Q: What chemical problem does this site on the TNT domain-containing protein from Burkholderiales pose?

A: It mixes positively charged side chains, loop backbone available for hydrogen bonding, and hydrophobic groups. A binder has to cover the greasy parts without burying polar groups unpartnered.

Q: The target sequence is: MAHCRNDPYAEERKAAEAAGWKKPDGSVWWPPNRGFQGDPVATELQPGQQLDRYGSERGTFMATAGTPYTDRALAPGTDKIALLNNYEVAKAITVKAGPAIPWFGEQGLGTQFETEKSVGELVATGCLLRK

The starting nanobody is: QVQLVESGGGLVQAGGSLRLSCAASGITVYDYGMGWYRQAPGKERELVAGIIRGSDSTYYADSVKGRFTISRDNAKNTVYLQMNSLKPEDTAVYYCAALDEDLNGFSYWGQGTQVTVSS

Folding the sequences together gives this model.
């Protein structure tokens, strides 16, 4: 038997979807909580882990390499107008980890990682290797 | 504050042409992936044309290839969508969007401009 989901963002997501992902002032209705479903957990990524990111190295969010696009809950069309960049962890990195909020009509719940320093800074210090 | 303002929409007969403009402020359009999206009533918003930041590389949805052309005028900080050979199926609200690849991958969107193609 189906039961009510305990999803603290479900009401806001339904309102945003009904509004075409736009707030009344016309701006984009972005997901709350920096895109995390629930509280992210401090996690240490280990050498050898494969990560990817749509977008530039000035960003701080990555996913496990190969995460299906729909699991990332990114704005529609991101995969068509941004390049997908691949990285390998070379030195252990502490990140915040958690599932992405379902948003933009995408199912989300894929694991996203938020770094403290930009991806570019992590590459420059040898913590990430470009692939 | 980033602001994208679309203009150029309107009513046009099938087979006609329109040129949409997206004037940007708060960003430099050359530094962003730029796209035109459309949304018809009861349908999901779809990306119809895009241009990759810092390049002339473009994307077109199959439904508009050969009819629509995206372009960018850096001096005017403006992105255009030239729409030729319009069909009633092109009727939608058209939105300009900027993908901020330097931040968390979030996009900025305009308020939209209505395009109506009569038969």
């Amino acid at each position: 038997m189906a039961h009510c989901r305990n999803d603290p963002y479900a009401e806001e997501r339904k309102a945003a979807e009904a509004a075409g992902w736009k707030k009344p002032d016309g701006s984009v209705w972005w997901p709350p909580n920096r895109g995390f479903q629930g509280d992210p957990v401090a996690t240490e990524l280990q050498p050898g882990q494969q990560l990817d990111r749509y977008g530039s190295e000035r960003g701080t969010f990555m996913a496990t390499a190969g995460t299906p696009y729909t699991d990332r809950a990114l704005a529609p069309g991101t995969d068509k107008i941004a390049l997908l960049n691949n990285y390998e962890v070379a030195k252990a990195i502490t990140v915040k980890a958690g599932p992405a909020i379902p948003w933009f009509g995408e199912q989300g719940l894929g694991t996203q990682f938020e770094t403290e320093k930009s991806v570019g800074e992590l590459v420059a210090t040898g913590c990430l290797l470009r692939k | 504050q980033v602001q994208l303002v679309e203009s150029g929409g309107g009513l046009v007969q099938a087979g006609g042409s329109l040129r949409l403009s997206c004037a940007a402020s708060g960003i430099t359009v050359y530094d962003y992936g730029m796209g035109w999206y459309r949304q018809a009533p009861g349908k999901e918003r779809e990306l119809v044309a895009g241009i990759i930041r810092g390049s002339d590389s473009t994307y077109y949805a199959d439904s508009v290839k050969g009819r629509f052309t995206i372009s960018r005028d850096n001096a005017k900080n403006t992105v255009y969508l030239q729409m030729n050979s319009l069909k009633p199926e092109d009727t939608a609200v058209y939105y300009c969007a900027a993908l901020d690849e330097d931040l968390n991958g979030f996009s900025y969107w305009g308020q939209g401009t209505q395009v109506t193609v009569s038969s």

How should I read the mutants?

A: Structures are predicted and effects on binding are judged by a model's rating of the interface, with nothing measured. Each mutant is made from, and compared with, the best design so far. Numbering is sequential along each chain, with no antibody scheme.

Q: What does N104Q do in the binder's CDR3?

A: It is predicted to be beneficial and is kept. Asparagine rests against target F61. Glutamine instead lies against target R53 and L74 and hydrogen bonds to R53 and the Y54 backbone, while its own backbone bonds to target T78. The extra methylene probably brings the amide within reach of polar partners.

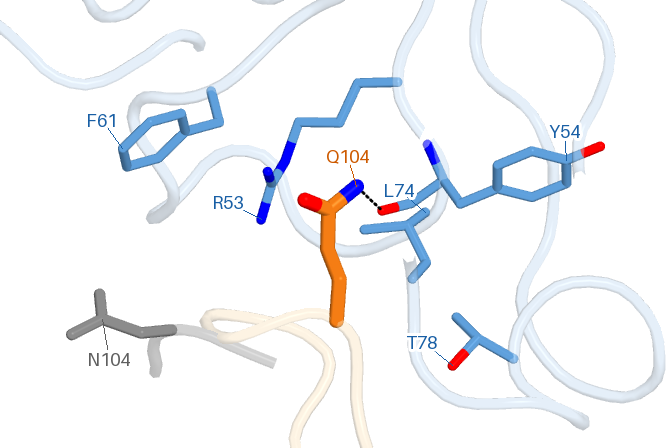
N104Q with target R53, Y54, F61, L74 and T78, showing the old side chain in gray, the new in orange and target residues in blue. Only one of the repeated predictions is pictured each time, with dashes for its possible hydrogen bonds; the description keeps to bonds found in a majority of the models.

Q: And D102G+S107N, in the same loop?

A: Predicted binding is much weaker, and the pair is dropped. Binder D102 forms a salt bridge with target R58 and a hydrogen bond to S56, whereas binder S107 only grazes target V28 and W30. The mutant cannot be placed reliably. Losing the carboxylate and loosening the loop is a plausible cause, but the two mutations are not separated.

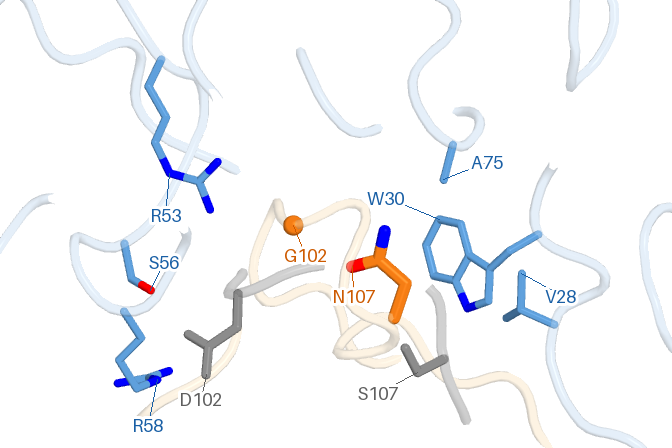
D102G+S107N with target V28, W30, R53, S56 and R58.

Q: What about Y59F in CDR2?

A: It is predicted to be neutral, so tyrosine stays. Either ring lies against target K80, suggesting that the hydroxyl adds little.

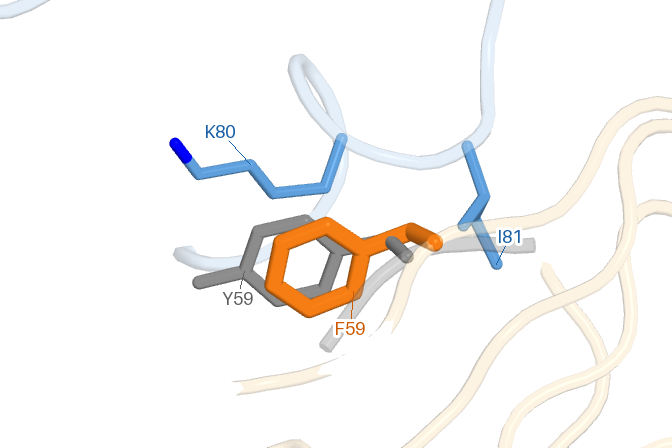
Y59F with target K80 and I81.

Q: How does L103V in CDR3 fare?

A: It ranks higher and is carried forward. Both side chains touch target W30, so the contacts alone do not explain the gain. Valine branches at its beta carbon, which may steady the loop or fit the indole better.

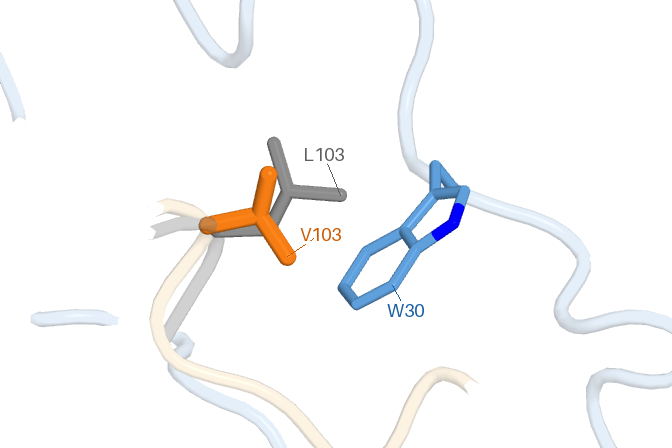
L103V with target W30.

Q: What happens with I52R+G54R+S107K, spanning CDR2 and CDR3?

A: Computed binding goes up, and all three join the best design so far. Binder I52 touches target I81; arginine keeps that contact, reaches L83 and hydrogen bonds to the I81 backbone. Its long stem and polar tip seem suited to that combination. Binder K107 settles against target W30, which serine only skims, while binder position 54 has no consistent partner before or after. Framework L47 also gains contact with target I81. No single mutation can take the credit.

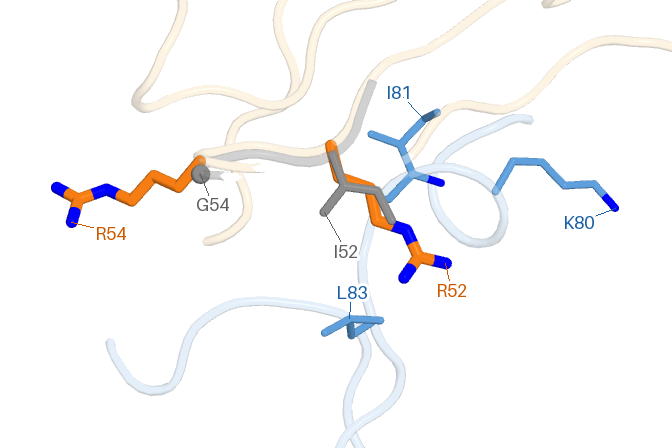
I52R and G54R with target K80, I81 and L83.

Q: What does an aromatic ring do in CDR3, with Q104F?

A: It is predicted to be strongly deleterious, and glutamine stays. No dependable bound structure emerges. Phenylalanine is bulkier and cannot reproduce the amide's hydrogen bonds to target R53 and Y54, which may account for the loss.

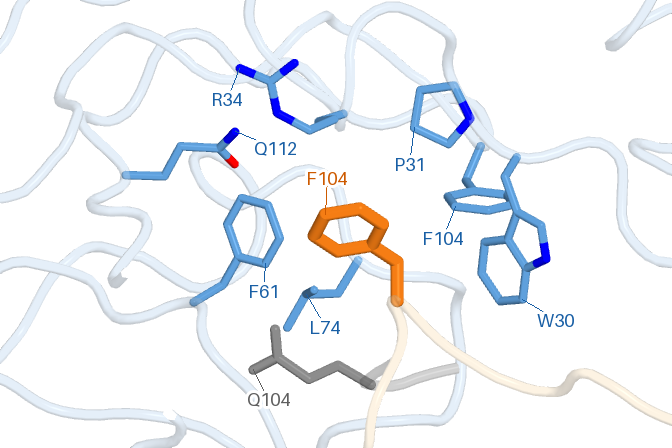
Q104F with target residues including W30, F61 and L74.

Q: And its neighbour, G105L?

A: This mutant is inferior by the score and is set aside. Glycine makes only glancing contact with target W30 and T78. Leucine presses against W30 and the target's own F104, but binder Q104 loses its backbone hydrogen bond to target T78. The added bulk may shift the loop, costing more than the new packing returns.

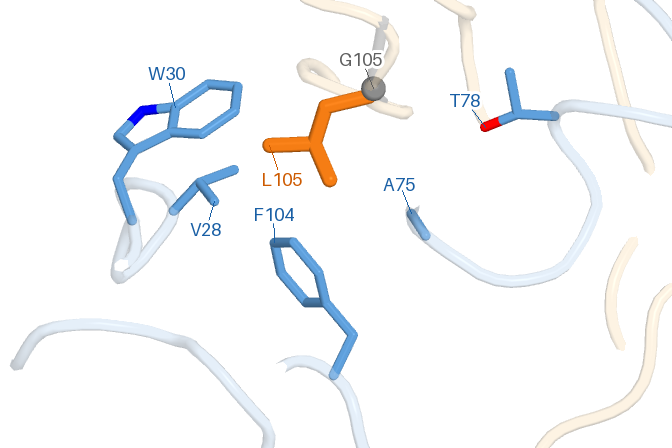
G105L with target W30, T78 and F104.

Q: What of K107F, further along CDR3?

A: Computed binding goes down sharply, so lysine remains. Phenylalanine leaves target W30 for A75, T78 and I81. Other binder residues gain packing, but the hydrogen bonds from binder R52 to the target I81 backbone and from binder Q104 to target R53 disappear. The ring seems to rearrange the interface at the expense of polar contacts.

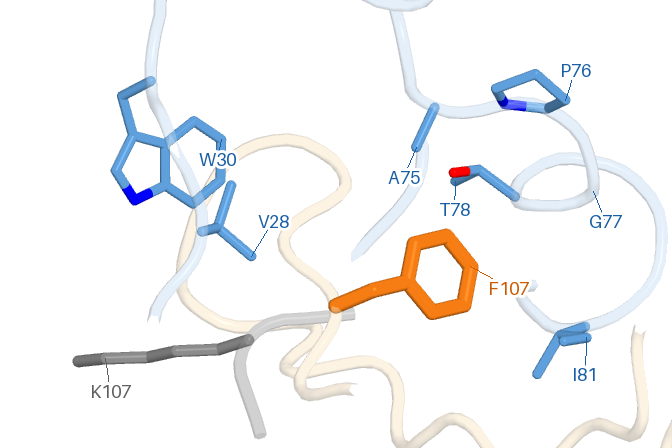
K107F with target W30, A75, T78 and I81.

Q: How about Y30R+R52I, in CDR1 and CDR2?

A: It ranks far lower and is not kept. Isoleucine at binder position 52 still touches target I81 and L83 but lacks arginine's hydrogen bond to the I81 backbone. Binder position 30 makes no lasting target contact with either side chain. The missing bond is a reasonable suspect, though Y30R could act indirectly through loop shape or charge.

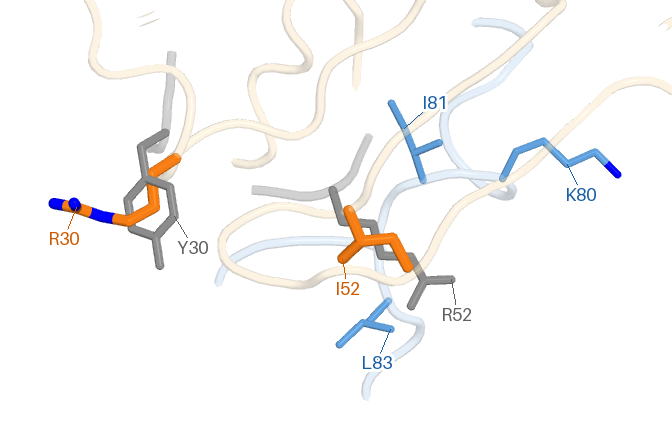
Y30R+R52I with target K80, I81 and L83.

Q: What is the effect of Q104Y in CDR3?

A: Predicted binding is far weaker, so glutamine is retained. As with phenylalanine, the model finds no trustworthy placement. A hydroxyl on a large, rigid ring apparently cannot replace the flexible amide that reaches target R53 and the Y54 backbone, suggesting that shape matters as well as polarity.

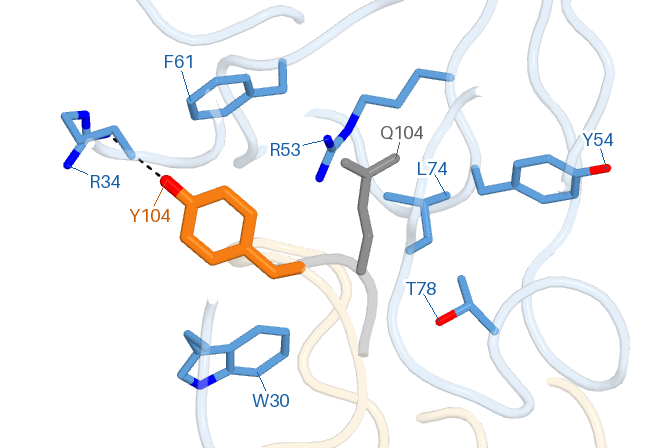
Q104Y with target R53, Y54, F61, L74 and T78.

Q: What comes of D102E+V103I in CDR3?

A: Predicted binding is stronger, and both are adopted. Binder E102 keeps the backbone hydrogen bond to target R53 and still lies against R58, but loses aspartate's salt bridge with R58 and hydrogen bond to S56. Binder I103 touches target W30, as valine does. These contacts do not explain the gain. Isoleucine might cover the indole more fully, but neither mutation is tested alone.

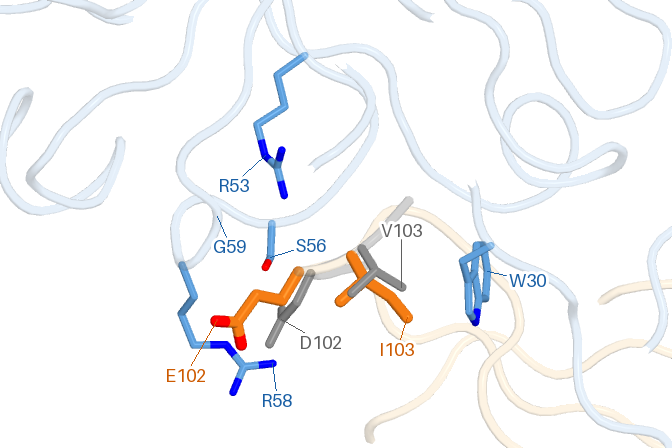
D102E+V103I with target W30, R53, S56 and R58.

Q: And Y59H in CDR2?

A: It ranks about level, and tyrosine stays. Tyrosine now touches target K80 and I81, while histidine touches only K80, and binder L47 loses contact with target G77. Together with Y59F, this suggests that several kinds of ring serve against K80.

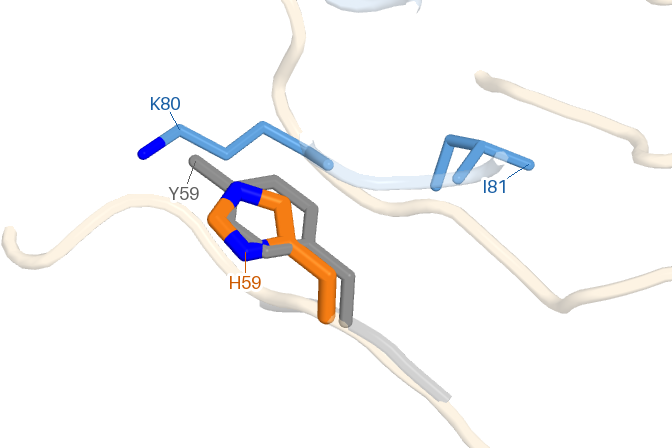
Y59H with target K80 and I81.

Q: How does I103L in CDR3 compare?

A: It is predicted to be deleterious, so isoleucine remains. Both isomers rest on target W30, leaving the contacts silent on the cause. Since valine and isoleucine each outrank leucine here, branching at the beta carbon is the likely advantage.

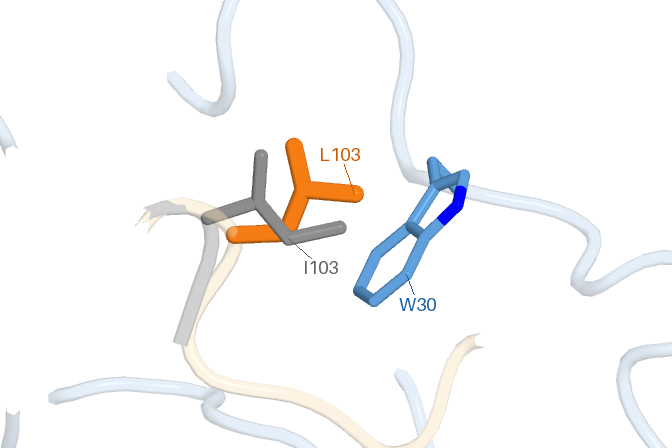
I103L with target W30.

Q: What does G33K do in CDR1?

A: Computed binding goes down steeply, and glycine is kept. Binder G33 just brushes target I81, and with lysine there the bound arrangement becomes uncertain. There may be no room for a long, charged side chain beside that hydrophobic residue.

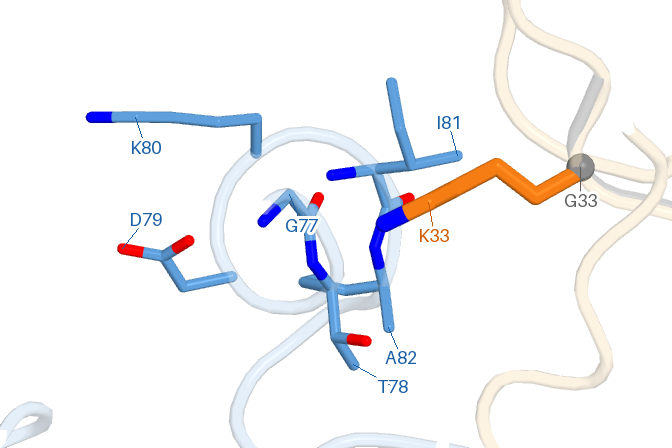
G33K, laid onto the earlier design's pose, with target T78, K80, I81 and A82.

Q: What about G50V+R52L+Y59N in CDR2?

A: It is far inferior by the score and is discarded. Beforehand, binder G50 skims target I81, binder R52 bonds to that residue's backbone, and binder Y59 covers target K80 and I81. The mutant has no reliable placement. Crowding at position 50, the lost polar tip at 52 and the lost ring at 59 could each contribute.

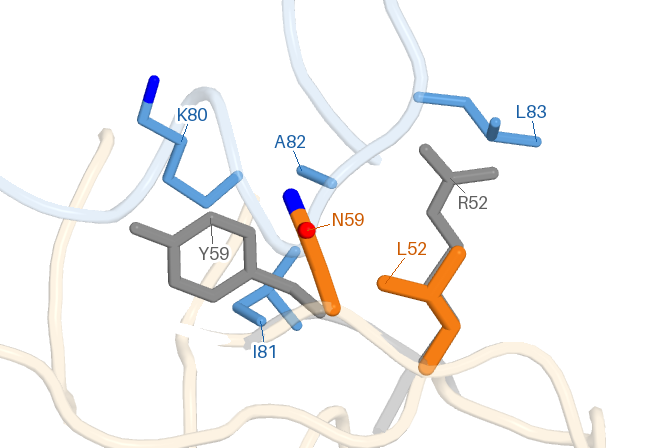
R52L and Y59N, laid onto the earlier design's pose, with target K80, I81, A82 and L83.

Q: Which design is best overall?

A: The one carrying I52R+G54R+D102E+L103I+N104Q+S107K. It ranks far higher than the start, and its interface is predicted with confidence. Its sequence is: QVQLVESGGGLVQAGGSLRLSCAASGITVYDYGMGWYRQAPGKERELVAGIRRRSDSTYYADSVKGRFTISRDNAKNTVYLQMNSLKPEDTAVYYCAALDEEIQGFKYWGQGTQVTVSS

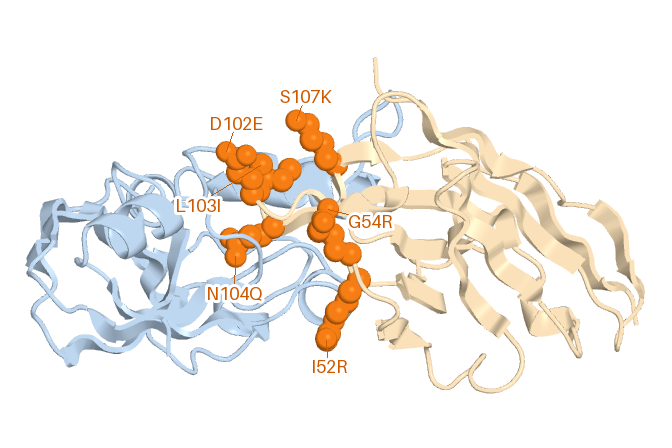
The final complex, with the target pale blue, the binder pale orange and side chains that differ from the start as orange spheres.

Q: So what does this target want from a binder?

A: The predictions favor a CDR3 that hydrogen bonds along target R53 to S56, through binder E101, the backbone of an acidic residue at 102, and glutamine at 104. Beside target W30 they favor a beta-branched hydrophobic residue at binder 103, and lysine over phenylalanine at 107. Around target K80 to L83, binder L47, L99, F106 and a ring at 59 supply packing, while arginine at 52 adds a backbone hydrogen bond, though the evidence for positions 52 and 102 comes only from combined mutations. They argue against aromatic rings at binder 104 and against bulky replacements for the glycines at 33 and 105.